Nanobody recognition of a PilZ domain-containing protein from Microvirga

The surface that this nanobody covers is made of a short stretch of β-strand and the loops around it. It presents exposed backbone, aliphatic side chains and a tryptophan, bordered by histidines and charged residues. The target is a PilZ domain-containing protein from Microvirga, and the sequence may represent only one domain of it.

Target sequence: MIQGTTERRASRRFPTHLEGRISHADHPFVIDCVVRDLSETGVRIALSEPGEIPLEFDLEIPDQGASATVRLVWTNGTELGGMFV

Starting nanobody: DVQLVESGGGLVQPGGSLRLSCAASGRSISDLLMGWFRQAPGKEREFVVAIIANVIKGDAVSLEGRFTISRDNAKNTVYLQINSLRPEDTAVYYCASTTRISYRLSLDPEDYDYWGQGTLVTVSS

The two are predicted to dock like this:
């Protein structure tokens, strides 16, 4: 059984407040968001509105000129955690 | 056929913690989209969290700071840890799953095919 800890064991995450945009290549879908935590392997994102999120999506951070493809790991409807592909 | 059995509910004081379990049979949790829902007295069933179990390898995933999700593939079980419990968290908690593939993750209970019986969490005072 791999439980009993409340701490993450993945790469260290850093708090952020980066405005972002979630989109999907094949479906008309754009949601504004805020990147709340960032690591070498993953991201935690707050959505500007509650919604259903694609299992794989593009994340753009305009002020950084950065973009990435993200695979969804979990969501509670207003936030999500994902891993970079 | 997928069968889901929740456990771990109980009576707890505000500020306490509980770990809910959802044991699956019939399919590996690696093949399932799994979610947790809850239903408070007099309320509609509401979405709590969903997880794509095949991308989490034994690690806990912290949500909004009070909920942590983890899995144990050997036991075919997903866990929901609830910390800092509040009276508003009083509800029957349900584990649900589906094998239907979509490009989006659904928050709608009607899109989940398999349900457990539920486990009651009561936060006193």

All structures and binding changes described here are computed predictions, not experimental observations. Residues are numbered sequentially along each chain, without an antibody numbering scheme.

In the starting model, the nanobody's CDR2 residues Ala50 and Ile52 form backbone hydrogen bonds with the target's Thr75 and Val73. In CDR3, Tyr103 and Leu105 do the same with the target's Leu55 and Ile53. The framework lies against the target's Trp74, Thr75 and Asn76. Each round alters the best design so far, called the parent, and is compared with it.

The first round makes Leu107Tyr in CDR3, and the modelled interaction gets much weaker. The parent's leucine rests against the target's Glu52 and hydrogen-bonds to it through the backbone. The variant has no reliable predicted placement, so its contacts are unknown, but a large aromatic ring may be hard to fit here. The parent is kept.

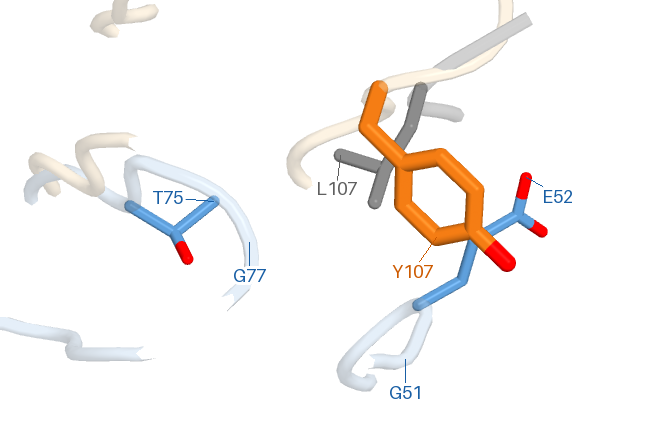
Leu107Tyr overlaid on the parent's pose near target Gly51, Glu52, Thr75 and Gly77, with the old side chain gray, the new one orange and target residues blue. The close-ups each come from a single predicted structure, whose polar contacts are dashed; the text goes by what most predictions agree on, which may be fewer bonds.

Round two combines Ala50Ile in CDR2 with Leu107Asp. The predicted interaction weakens sharply, and the pair is dropped. No dependable complex emerges. Isoleucine could crowd the backbone pairing with the target's Thr75, while aspartate would put a negative charge beside the target's Glu52. Either or both could be responsible.

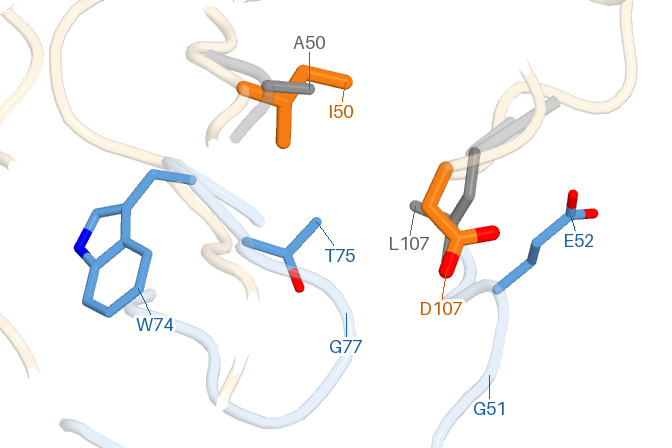
Leu107Asp and Ala50Ile overlaid on the parent's pose, with target Glu52, Trp74 and Thr75.

With Ile56Arg in CDR2 and Ser106Ile in CDR3, round three gives a weaker modelled interaction. In the parent, Ile56 makes a nonpolar contact with the target's Val73, and Ser106 grazes its Glu52. The substitutions offer a charge to the valine and a hydrocarbon to the carboxylate, both plausible mismatches, although the variant's position is too uncertain to check. Neither is retained.

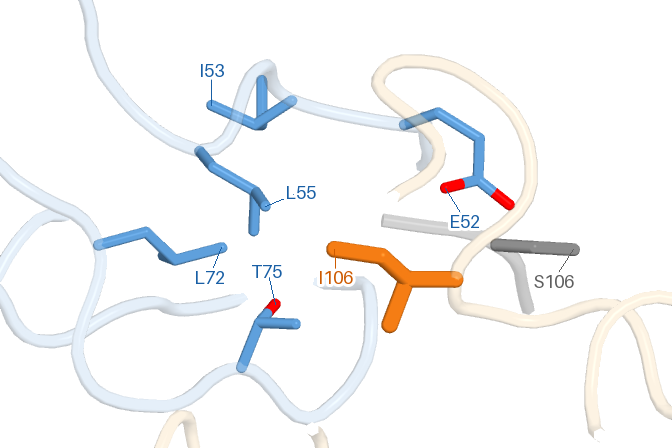
Ser106Ile with target Glu52, Ile53, Leu55, Leu72 and Thr75.

Round four tests Tyr103Ala, which weakens the modelled interaction and is set aside. The tyrosine lies against the target's His24, His27 and Pro54, all rings that suit an aromatic partner. Alanine could in principle keep the backbone bond to the target's Leu55, yet the model finds no secure arrangement. This suggests that the side chain itself helps seat CDR3.

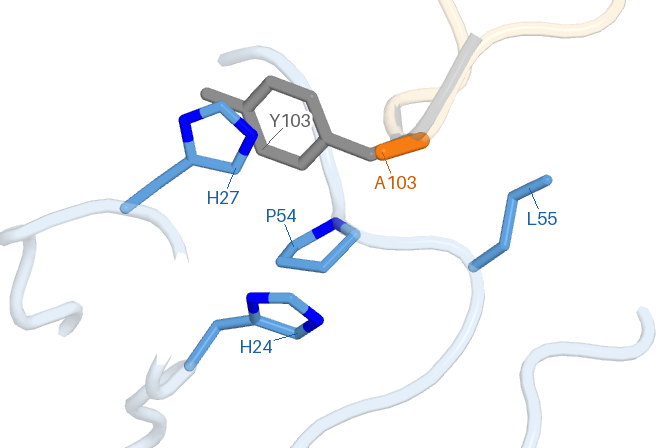
Tyr103Ala with target His24, His27, Pro54 and Leu55.

Leu33Ile, in CDR1, is the substitution of round five, and the modelled interaction gets stronger. Neither residue touches the target consistently in this comparison, so the contacts do not explain the gain. Moving the side chain's branch nearer the backbone might adjust how the neighbouring loops are supported. The Ile33 variant becomes the parent.

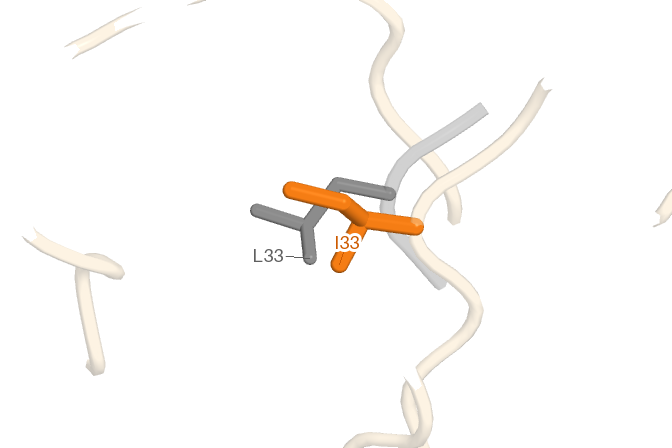
Leu33Ile, with no target residue close enough to be drawn.

In round six, Ala50Pro leaves the predicted interaction far weaker. The alanine pairs through its backbone with the target's Thr75. Proline has no amide hydrogen to donate and restricts the chain's shape, which probably disrupts this pairing and would account for the lack of a settled complex. Alanine stays.

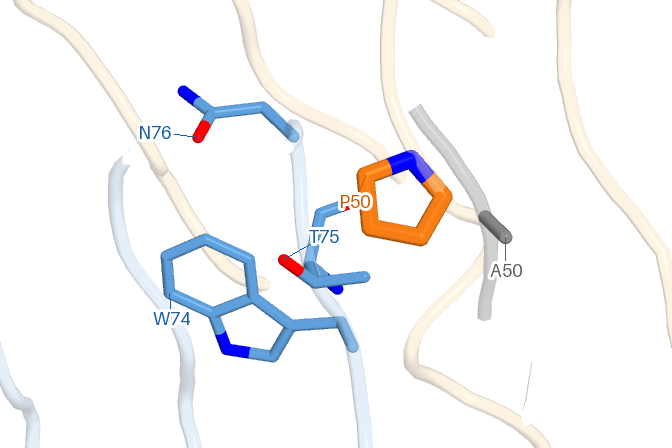
Ala50Pro overlaid on the parent's pose, with target Trp74, Thr75 and Asn76.

Round seven introduces Ile52Thr, and the modelled interaction becomes much weaker. The nanobody's Ile52 sits among the target's Leu55, Leu72, Val73 and Trp74, with a backbone bond to Val73. Threonine keeps the branched shape but is smaller and carries a hydroxyl. The variant cannot be placed with confidence, and the likely cost is poorer filling of a hydrophobic site. It is discarded.

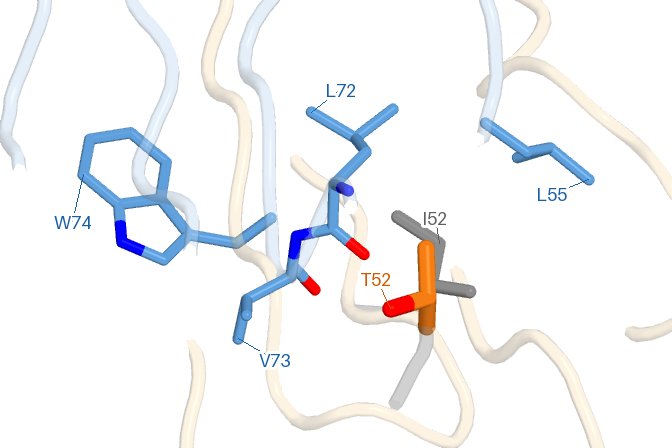
Ile52Thr overlaid on the parent's pose, with target Leu55, Leu72, Val73 and Trp74.

Round eight makes Ile52Pro at the same site. Here too the computed interaction weakens greatly, and the parent stands. No trustworthy pose results. Proline is nonpolar, but it lacks isoleucine's reach and could disturb the backbone bond to the target's Val73. Together, the two replacements suggest a need for both hydrophobic bulk and a strand-compatible backbone.

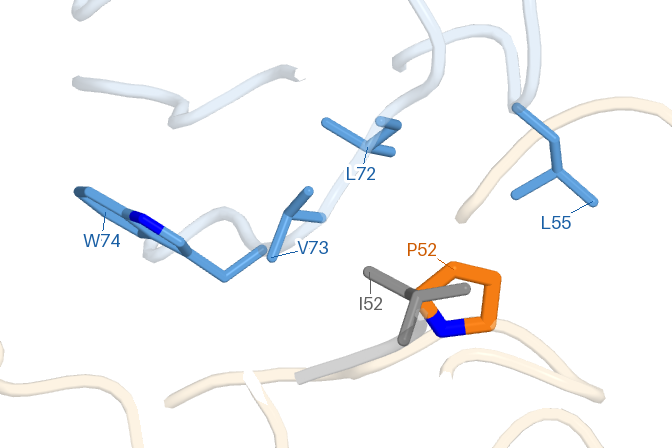
Ile52Pro with target Leu55, Leu72, Val73 and Trp74.

Ala50Gly and Tyr103Gly come together in round nine, giving a far weaker modelled interaction. Glycine adds flexibility at two positions that pair with target backbone, at Thr75 and Leu55, and the ring that met the target's histidines is gone. The binding mode becomes uncertain. The earlier Tyr103Ala result makes the missing ring a likely contributor, but the share of Ala50Gly is unknown. Both are left behind.

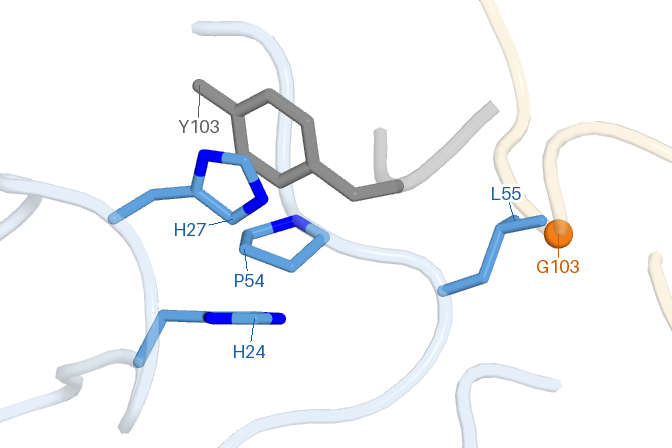
Tyr103Gly overlaid on the parent's pose, with target His24, His27, Pro54 and Leu55.

Round ten makes Arg104Glu in CDR3, and the predicted interaction drops steeply. The arginine only brushes the target's Phe29, Glu52, Ile53, Pro54 and Leu55. Glutamate would bring a negative charge to a largely nonpolar patch that already holds one, so repulsion and lost hydration may explain why no convincing complex forms. The parent is unchanged.

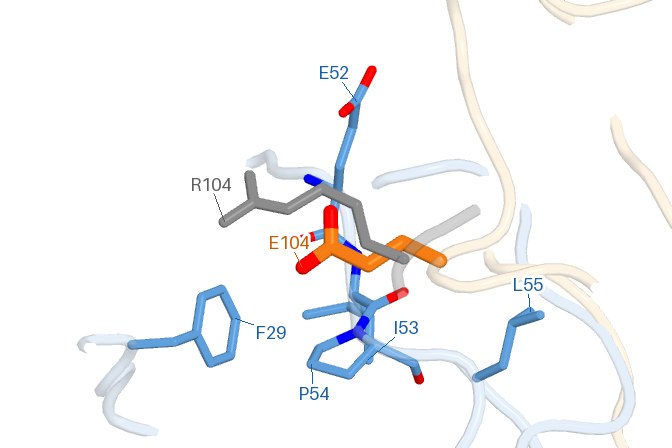
Arg104Glu overlaid on the parent's pose, with target Phe29, Glu52, Ile53, Pro54 and Leu55.

The modelled interaction is weaker with Leu105Ile, the substitution of round eleven. Isoleucine keeps the leucine's backbone bond to the target's Ile53 and its contacts with Leu55, Leu72 and Thr75. Two residues along, however, the nanobody's Leu107 loses both its hydrogen bond and its packing with the target's Glu52. The different branching apparently shifts the loop while leaving the immediate neighbours the same. Leucine is retained.

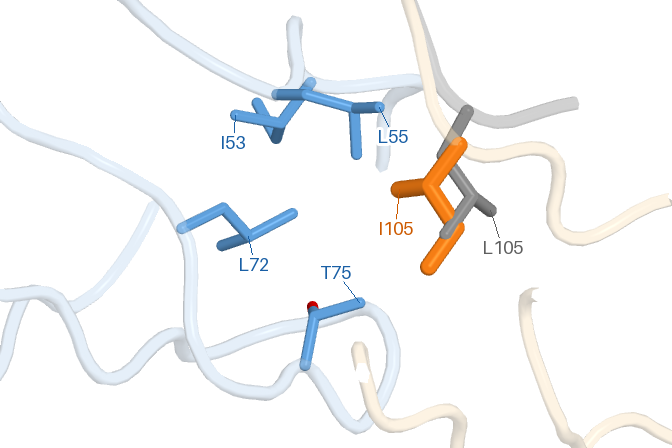
Leu105Ile with target Ile53, Leu55, Leu72 and Thr75.

Round twelve pairs Arg104Tyr with Leu107Ser and yields a weaker predicted interaction. Where arginine made only glancing contact, Tyr104 lies against the target's His27, Glu52, Ile53 and Pro54 and hydrogen-bonds to the backbone of Asp26. The nanobody's Phe47 also reaches the target's Gly77. Against this, Ser107 keeps none of the leucine's hold on Glu52, and Tyr103 leaves the target's Pro54. The losses may outweigh the gains, but the substitutions cannot be judged separately. Neither goes forward.

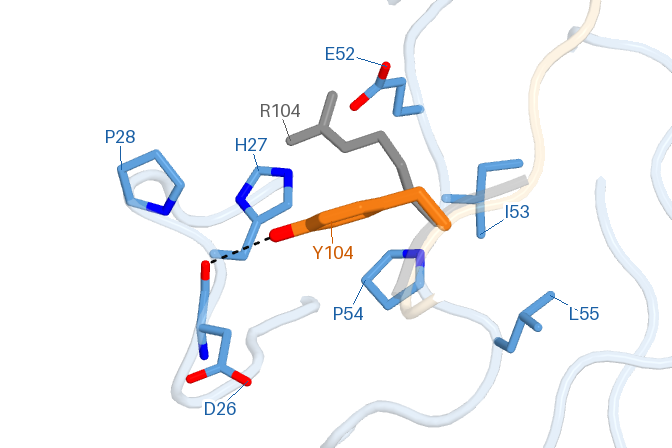
Arg104Tyr with target Asp26, His27, Glu52, Ile53 and Pro54.

In round thirteen, Ser102Phe in CDR3 weakens the modelled interaction. Like the serine, the phenylalanine merely skims the target's Leu55. Meanwhile the nanobody's Tyr103 parts from the target's His24, and Leu107 stops packing against Glu52. The added bulk seems to displace the loop without finding a useful partner, and serine is kept.

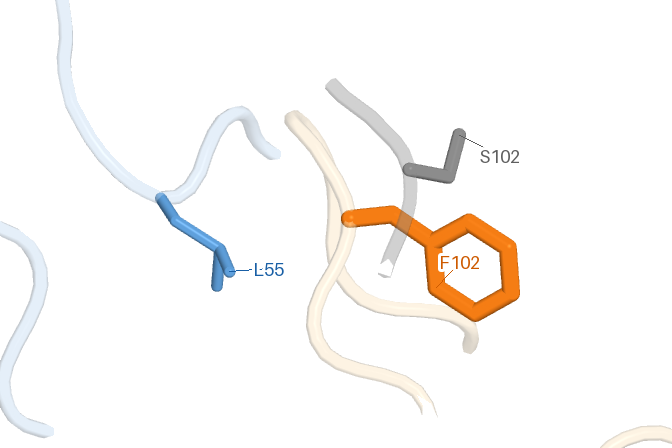
Ser102Phe with target Leu55.

Round fourteen brings Asn54Asp in CDR2 and Asp111Tyr in CDR3, and the modelled interaction strengthens. Asp54 comes into slight contact with the target's Val73, which the asparagine did not, while position 111 has no consistent target contact before or after. The nanobody's Glu64 moves away from the target's Glu79, easing a like-charge encounter, although Tyr103 loses its contact with Pro54. Reduced repulsion may help, but the gain cannot be assigned to either substitution. Both enter the parent.

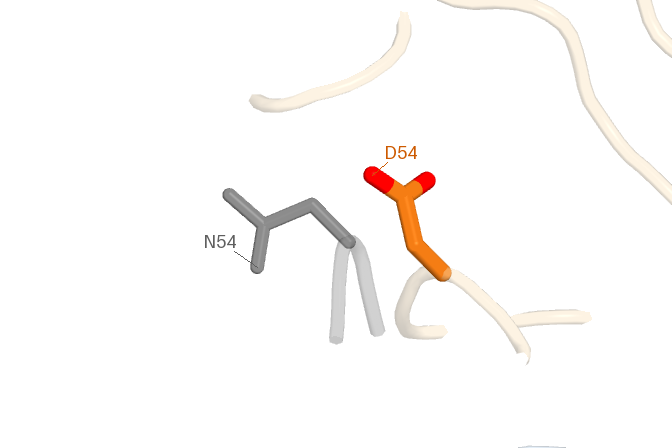
Asn54Asp, with no target residue close enough to be drawn.

Arg104Leu follows in round fifteen, making the predicted interaction stronger. In this parent the arginine lies against the target's Glu52 and Ile53, and leucine keeps these contacts while adding His27 and Pro54. Next door, the nanobody's Tyr103 now packs against the target's Asp26 and hydrogen-bonds to its backbone and to His27. A compact hydrophobic residue appears to suit the patch better than either charge, and perhaps leaves room for Tyr103 to settle. Leu104 is carried forward.

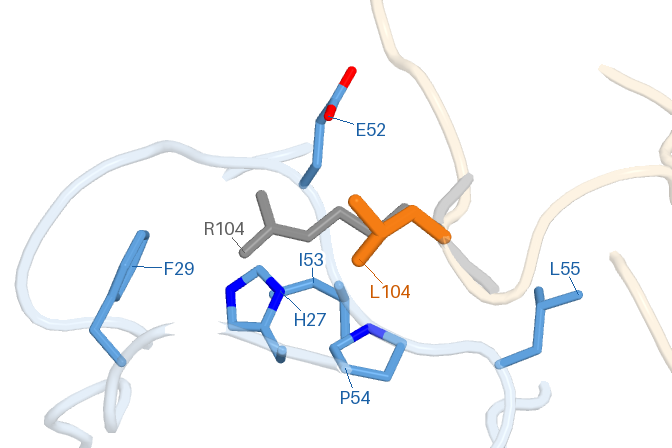
Arg104Leu with target His27, Phe29, Glu52, Ile53, Pro54 and Leu55.

Round sixteen makes Lys57Arg in CDR2, and the modelled interaction gets far weaker. The lysine has no persistent target contact, the charge is conserved, and the variant gives no reliable complex to inspect. The contacts therefore leave this result unexplained. Lysine remains.

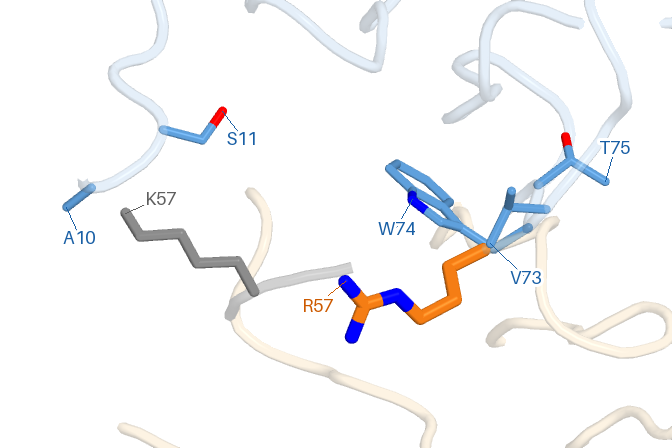
Lys57Arg overlaid on the parent's pose, with target Ala10, Ser11, Val73, Trp74 and Thr75.

Ser102Thr and Tyr112Phe, both in CDR3, give a weaker computed interaction in round seventeen. Threonine loses the serine's faint contact with the target's Leu55, and neither residue at 112 engages the target steadily. Elsewhere, Tyr103 loses its hydrogen bond to the target's His27, and Leu105 no longer packs against Leu55. An altered loop shape is plausible, though either substitution could cause it. The parent is kept.

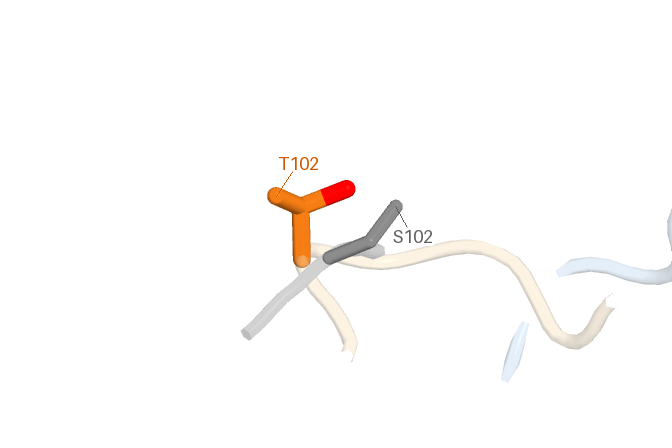
Ser102Thr, with no target residue close enough to be drawn.

The best design is thus the product of round fifteen, carrying Leu33Ile, Asn54Asp, Arg104Leu and Asp111Tyr. Its predicted interaction is much stronger than that of the starting nanobody, and confidence in the modelled interface is moderate.

Final nanobody: DVQLVESGGGLVQPGGSLRLSCAASGRSISDLIMGWFRQAPGKEREFVVAIIADVIKGDAVSLEGRFTISRDNAKNTVYLQINSLRPEDTAVYYCASTTRISYLLSLDPEYYDYWGQGTLVTVSS

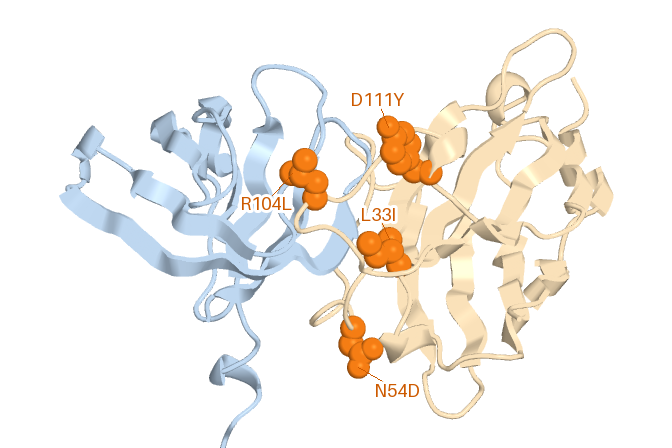
The whole final complex, with the target pale blue, the nanobody pale orange and side chains that differ from the start as orange spheres.

The predictions favor a binder that pairs with this target's backbone in two places and fills the hydrophobic surface between them. In CDR2, they favor a small residue at 50, as in Ala50 opposite the target's Thr75, and the branched hydrocarbon of Ile52 against its Leu55, Leu72 and Val73. In CDR3, they favor aromatic Tyr103 beside the target's His24, Asp26 and His27, aliphatic Leu104 over Ile53 and Pro54, and leucine rather than isoleucine at 105. Around this core, the final model places the nanobody's Ile33 on the target's Leu55, Phe47 on Thr75 and Asn76, Val61 on Trp74 and Leu107 on Gly77. The nanobody's Ser106 hydrogen-bonds to the target's Glu52, and Asp59 forms a salt bridge with Arg13.

The same predictions disfavor proline at binder positions 50 and 52, a smaller polar residue at 52, loss of the ring at 103, negative charge at 104 near the target's Glu52, and aromatic bulk at 102 or 107. They also favor keeping Lys57, a reminder that even a conservative substitution with no evident target contact can change the modelled interaction.